# Substitutions in a minibinder against FliJ

The target was the flagellar export protein FliJ from Hyphomicrobiales.

Target sequence: MTSRTDRLRQLVELQKQLKAIHEIRHAGLVREAAAAREEADALMAQSAEQSPVASVFADLYTRRIGAALVRKDEKDRLAREEAGRIASETARANIVRRYYQEALLQEERIAAEREALETITRQVTEK

Starting minibinder sequence: MSDSDSDSDYDDDEVYDIYLQRLARRVFRRIEALWEAAEDDDDDEEIVELLEIFIRDYREYAPQ

Predicted structure:
Amino acid sequence: MTSRTDRLRQLVELQKQLKAIHEIRHAGLVREAAAAREEADALMAQSAEQSPVASVFADLYTRRIGAALVRKDEKDRLAREEAGRIASETARANIVRRYYQEALLQEERIAAEREALETITRQVTEK
Amino acid sequence: MSDSDSDSDYDDDEVYDIYLQRLARRVFRRIEALWEAAEDDDDDEEIVELLEIFIRDYREYAPQ
């Protein structure tokens, strides 16, 4: 295995690790946005079910619903940023993987040619 | 200590994000080492260019 082929192999592996990191971050942000949305929905339902009490606490419900929706929007924005990084890393990884595969094929061709030359050399030398 | 059971003192997302940032920084440093080796060994310009683009795009993980 040449130094170039080994560097391409390592780069493919490192790109997979970096992509996985961003996939994990993206999944976490999506979960957090969903949790914030569920919190807002629960607060709205509580406010609607307890109309006399909800009227007394209307400012509290409105403030907490608003805070939850702001948090949801923030997590959605961060998730979109991570998705963009995942897409970019995927495209780049496909290019590097192709270079690595081409390097492997070239090494196979060189090894086969070297073996053929060694066979010819042995035949000439032995006679 | 991640198993302290102090739910109010630790945000699970914050701890996990710190871990992921450290892992990403390690990955970036290894990519940087590959770039340095590729320059030293006079590797293909395509590989060097790919590594330079990688380093530029992920500069946020570089040590200060």

All structures and binding outcomes here were predicted computationally, and none was measured experimentally.

## The first helix and the end of the second

The first mutant, A24F, replaced a binder alanine that lay against the target's Ile21. It was predicted to bind on par with the starting design, which remained the running best. The phenylalanine met target Leu18 instead, apparently trading one hydrophobic contact for another.

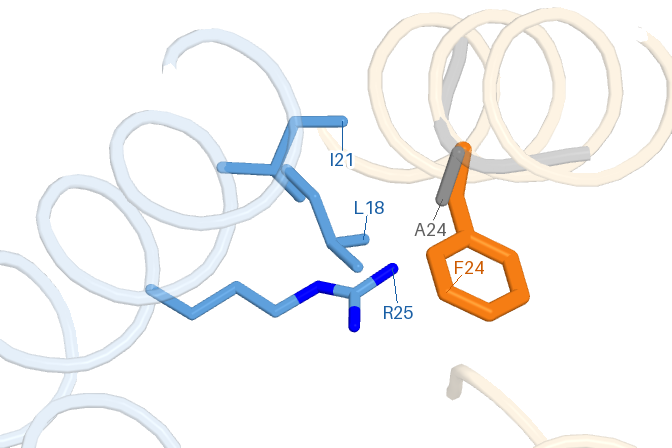
A24F near target Leu18, Ile21 and Arg25, with the old side chain gray, the new one orange and target residues blue. Here and below, any dashes link polar atoms that lie close in one sampled model; the text counts only contacts that most of the models share.

L34K put a charge in place of a leucine nestled against target Arg7, Gln10 and Leu11. The substitution greatly weakened predicted binding and was discarded. The complex could not be modelled reliably, plausibly because lysine sacrificed hydrophobic packing and brought a positive charge close to the target's arginine.

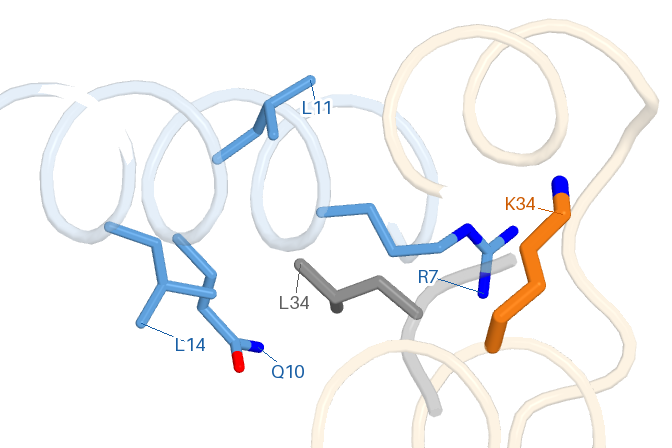
L34K overlaid on the earlier design's pose, with target Arg7, Gln10, Leu11 and Leu14.

Y61F removed the hydroxyl from a second-helix tyrosine that rested on target His22. The prediction: no real change in binding, so tyrosine stayed. The new ring leaned on target Arg25, suggesting that the hydroxyl was dispensable.

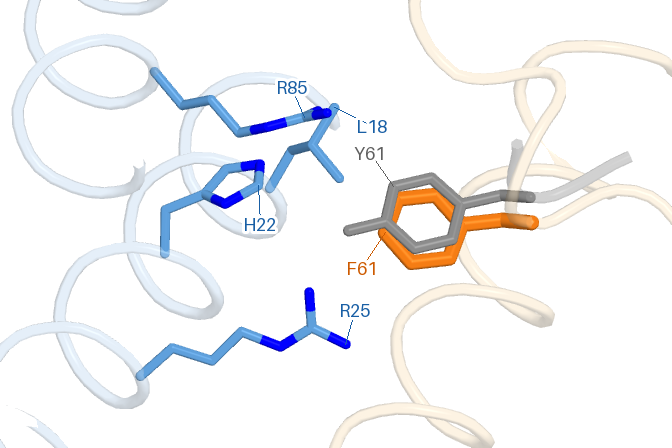
Y61F with target Leu18, His22, Arg25 and Arg85.

A37L enlarged a first-helix residue that only grazed target Arg7. Against the running best, the computed outcome was a wash, and the mutant was set aside. Leucine engaged the arginine no more closely, so its extra bulk presumably found little use.

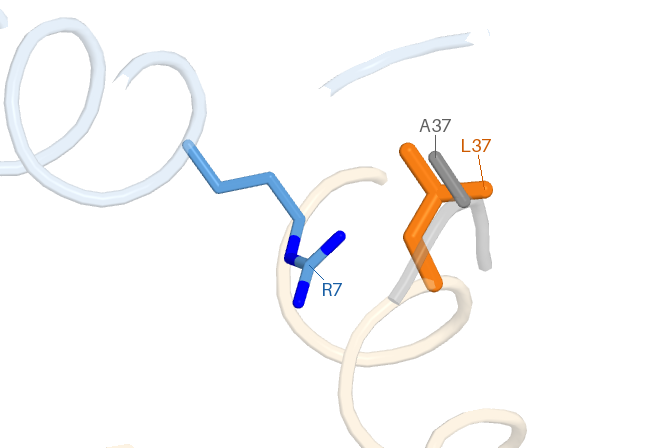
A37L beside target Arg7.

A38V altered the adjacent alanine, which also brushed target Arg7. This variant was expected to bind far more weakly than the running best and was dropped. No dependable pose emerged. The faint original contact did not explain this, although valine's branched side chain may have crowded the site or strained the helix.

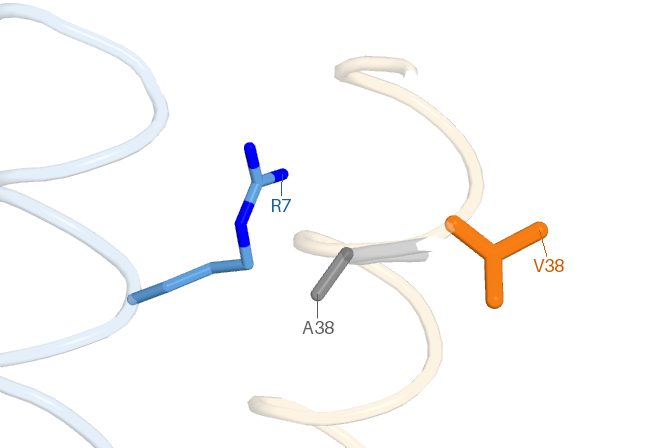
A38V superimposed on the earlier design's pose, beside target Arg7.

## The hydrophobic faces of both helices

L51I reshaped a second-helix side chain in contact with target Leu11. It had essentially no effect on predicted binding and was not adopted. Isoleucine maintained the contact, as might be expected of an equally large hydrophobic residue.

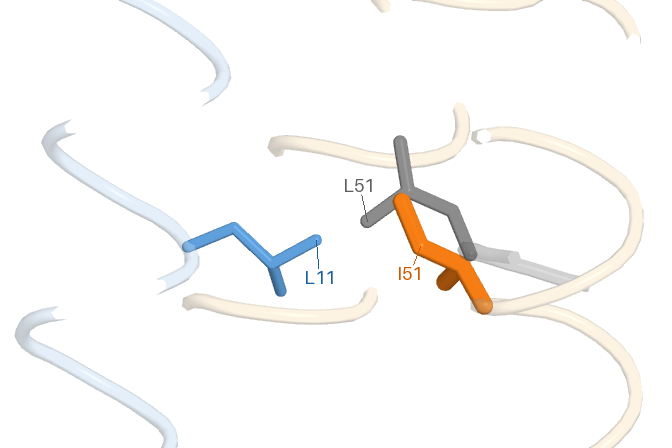
L51I with target Leu11.

Y58F changed a second-helix tyrosine that lay against target Leu18 and Glu89 and hydrogen-bonded to the latter. The modelled result: much the same binding, and no new running best. Phenylalanine kept both packing partners and reached target His22, implying that the hydrogen bond contributed little.

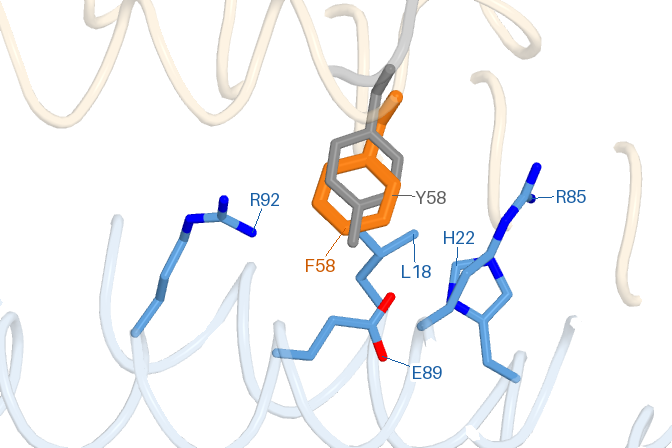
Y58F among target Leu18, His22, Arg85, Glu89 and Arg92.

L20V shortened a first-helix leucine that spanned target Ile21, Ile24 and Arg25. The predicted outcome was neither a gain nor a loss, and leucine was retained. Valine reached only the arginine, so broad coverage of this patch seemed unnecessary.

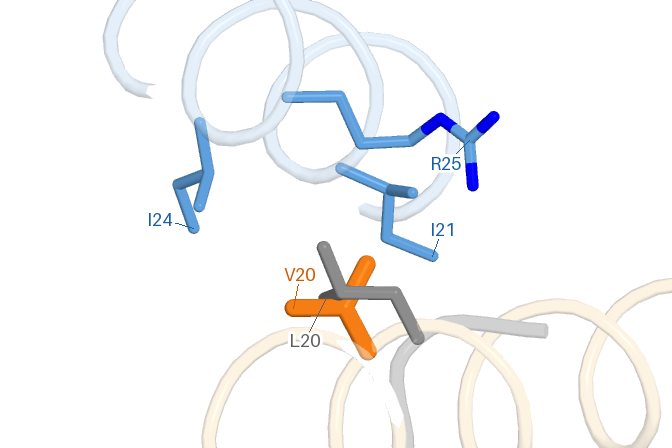
L20V with target Ile21, Ile24 and Arg25.

F54I removed a second-helix ring that pressed on target Gln15, Leu18 and Arg92. The variant was predicted to bind far more strongly and became the running best. Yet isoleucine made only glancing contact with target Leu11, Gln15 and Arg92, so added packing did not account for the gain. The bulky ring may have kept the helices from seating comfortably.

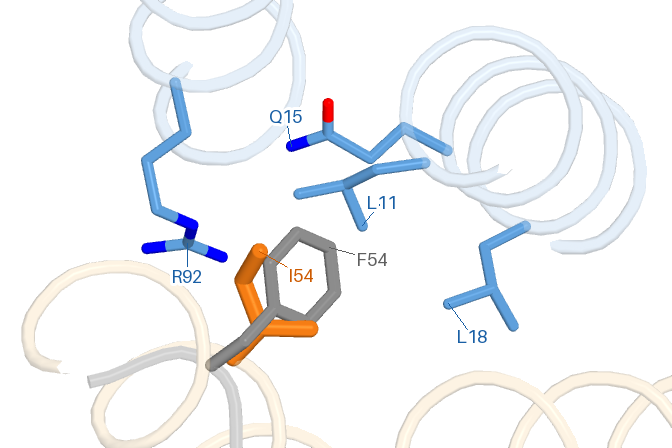
F54I with target Leu11, Gln15, Leu18 and Arg92.

## The margins and the aromatic face

Y19W, built on the F54I design, enlarged a first-helix residue with no consistent target contact. It left predicted binding about where it was and was not kept. Tryptophan also stayed clear of the target, which probably explained the indifference.

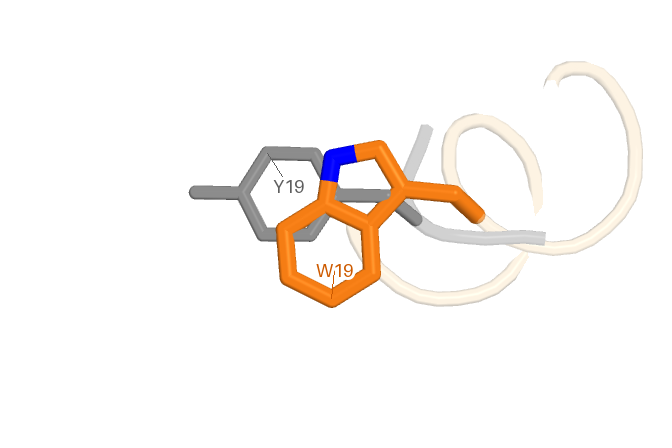
Y19W, with no target residue near enough to be shown.

A38G stripped the methyl group from the alanine skirting target Arg7. The prediction: a much worse binder, which was rejected. Glycine made no lasting contact and the pose shifted, with binder Tyr58 leaving target Glu89 and binder Glu60 losing its salt bridge to target Arg85. Alanine probably provided a close fit and helix stability that flexible glycine could not.

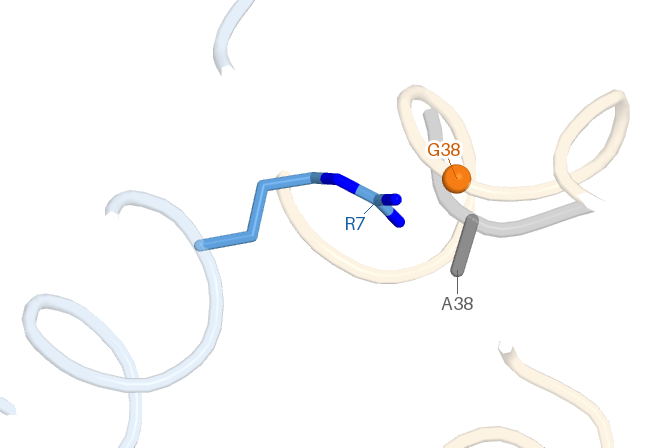
A38G beside target Arg7.

Y58L replaced a tyrosine that by then touched target Leu18, His22, Arg85 and Glu89, still hydrogen-bonding to the last. The computed outcome was a large loss, so tyrosine remained. Leucine held on to Leu18 alone. Since phenylalanine had been tolerated in the starting design, the broad aromatic ring appeared to be the important feature.

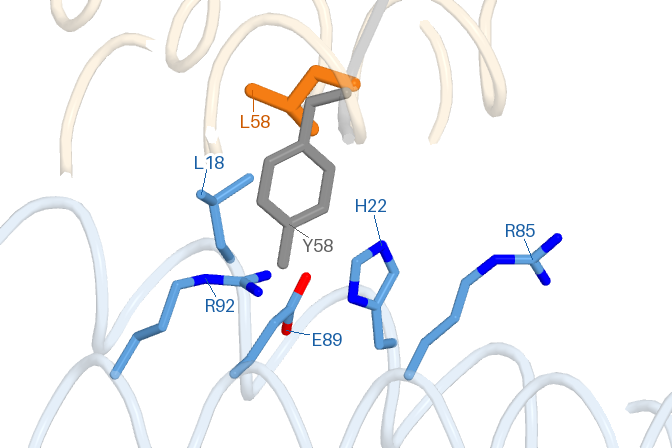
Y58L among target Leu18, His22, Arg85, Glu89 and Arg92.

A38I introduced a larger branched residue at the alanine next to target Arg7. The variant was expected to bind much more weakly than the running best and was abandoned. As with valine, no reliable pose was found. Taken together, the substitutions here suggested a need for a small, helix-favoring side chain.

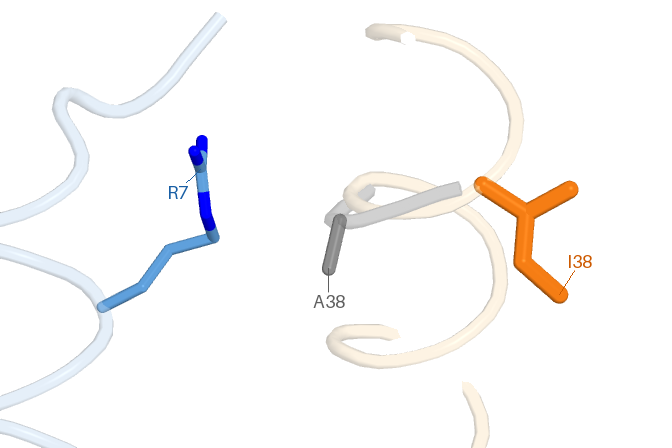
A38I laid over the earlier design's pose, beside target Arg7.

## The second helix and the connecting loop

I54E placed an acid where isoleucine lightly touched target Leu11, Gln15 and Arg92. It made little difference to predicted binding, and isoleucine was carried forward. Glutamate formed a hydrogen bond with target Gln15 and a salt bridge with Arg92, but sat near the like-charged Glu89, perhaps offsetting those gains. That such different residues fared alike supported the idea that losing the phenylalanine ring had been what helped.

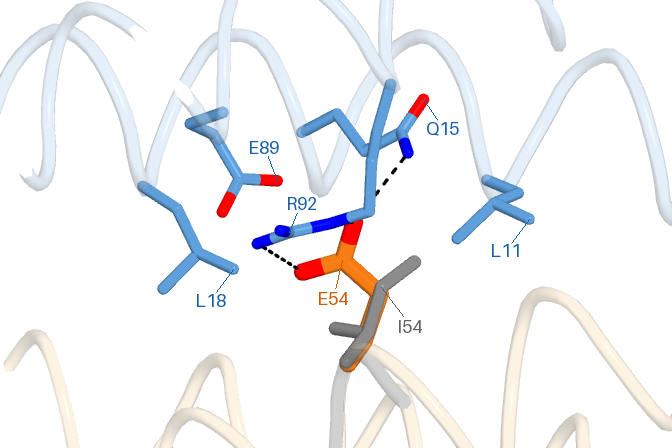
I54E with target Leu11, Gln15, Leu18, Glu89 and Arg92.

L51Q made the leucine facing target Leu11 polar. The modelled result: a far poorer binder, which was not pursued. Glutamine found no stable partner, and binder Asp41 lost its salt bridge to target Arg7. Given the earlier tolerance of isoleucine, this site evidently favored hydrophobic character over a particular shape.

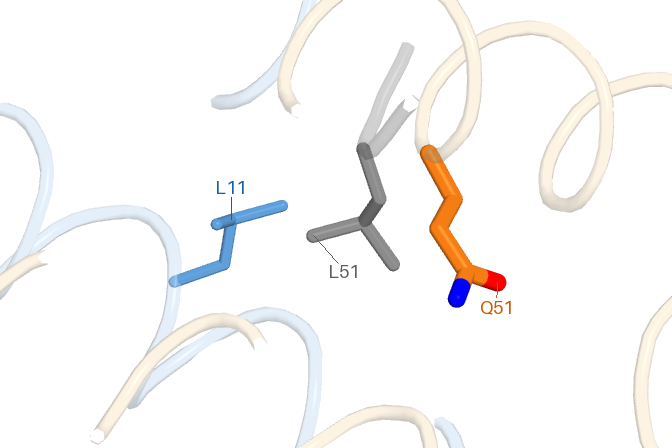
L51Q with target Leu11.

D43N neutralized a loop aspartate that touched target Arg4 and formed a salt bridge with Arg7. The predicted outcome was a wash, leaving the running best in place. Asparagine lost both interactions, possibly at little cost because binder Asp41 and Asp44 still served those arginines.

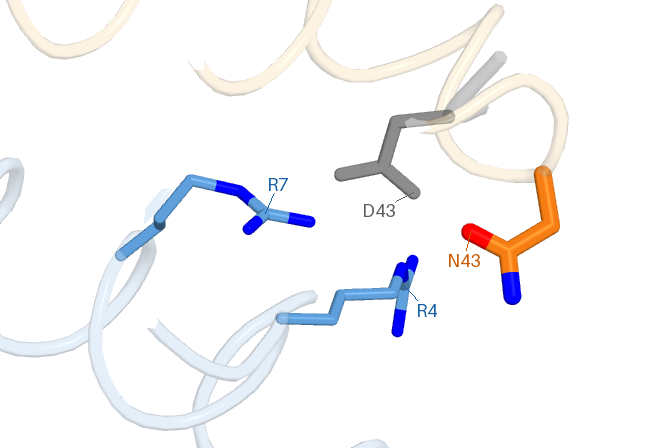
D43N near target Arg4 and Arg7.

## Charged side chains along the helices

R30M exchanged a first-helix arginine lying on target Leu14 for an uncharged residue. The variant was predicted to bind far less strongly than the running best and was discarded. Methionine kept that contact and added target Glu13, so local packing did not explain the loss. The positive charge may have mattered near that glutamate or within this very acidic binder.

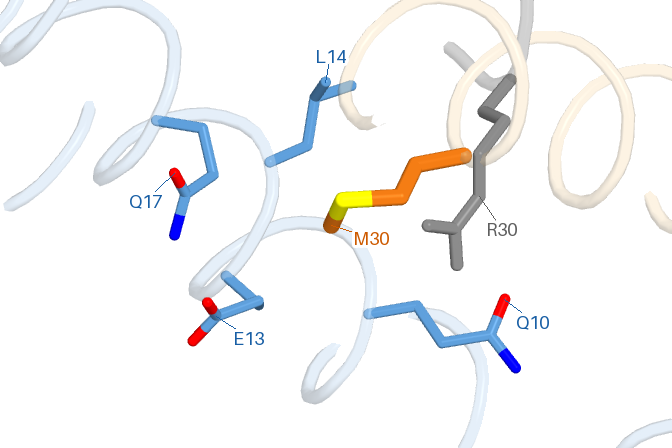
R30M with target Gln10, Glu13, Leu14 and Gln17.

E46Q neutralized a second-helix glutamate that lay against target Tyr99 and hydrogen-bonded to it. The substitution weakened predicted binding and was not retained. Glutamine preserved the packing but lost the hydrogen bond, probably because an amide accepts a tyrosine hydroxyl's hydrogen less readily than a carboxylate does.

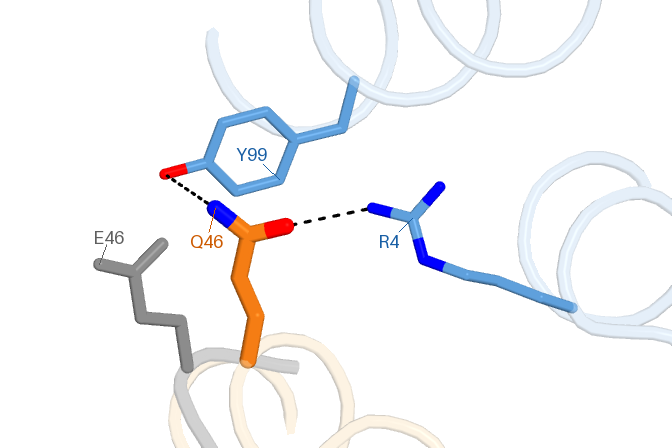
E46Q with target Arg4 and Tyr99.

D13E lengthened a first-helix aspartate that had no persistent target contact in the running best. The prediction: a better binder, which became the new running best. Glutamate reached target Glu32, a like-charged partner that hardly explained the gain. Its greater helix propensity may have steadied the first helix, where binder Tyr16, Asp17 and Ile31 picked up contacts with target Ile24, Arg25 and Leu11, respectively. Those same contacts had appeared with E46Q, however, so they were not sufficient alone.

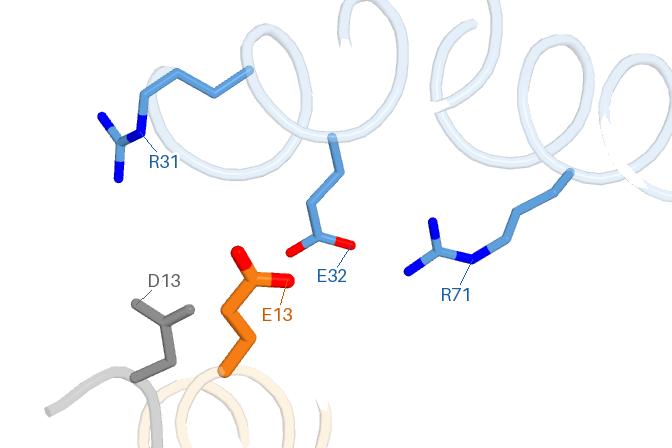
D13E with target Arg31, Glu32 and Arg71.

## What FliJ asks of a binder

The best design overall was D13E/F54I, which had a confidently modelled interface and was predicted to bind far better than the start.

Final minibinder sequence: MSDSDSDSDYDDEEVYDIYLQRLARRVFRRIEALWEAAEDDDDDEEIVELLEIIIRDYREYAPQ

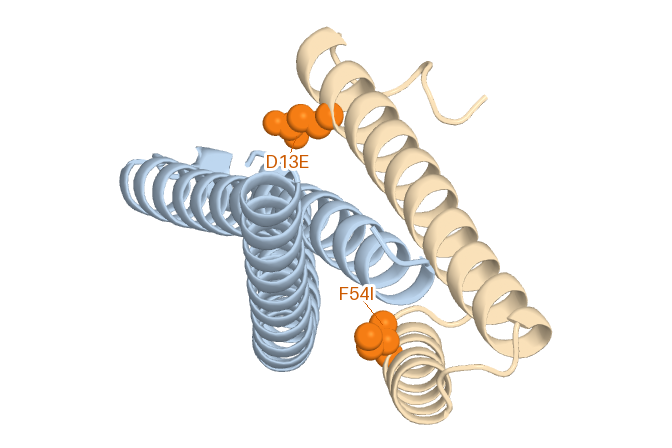
The final complex, with the target pale blue, the binder pale orange and the side chains that differ from the start as orange spheres.

The predictions favored a hydrophobic face covering the target's Leu11, Leu14, Leu18 and Ile21. On the binder, this meant keeping Leu34, an aliphatic residue such as leucine or isoleucine at 51, and an aromatic ring at 58, near target Leu18 and His22. Position 54 did better with a medium-sized side chain, either isoleucine or glutamate, than with phenylalanine. At 38, beside target Arg7, alanine outperformed every alternative tried.

Around that face, the models favored Arg30 over target Leu14, Glu46 hydrogen-bonded to target Tyr99, and glutamate over aspartate at 13. Binder acids paired with target Arg4, Arg7, Arg25 and Arg92, although the charge at 43 was dispensable. Binder positions 19, 20, 24, 37 and 61 each tolerated the substitution tried. The changes to avoid, on these predictions, were a charge at 34, a polar residue at 51, glycine or a branched residue at 38, a bulky ring at 54, loss of the ring at 58, and neutralization of Arg30 or Glu46.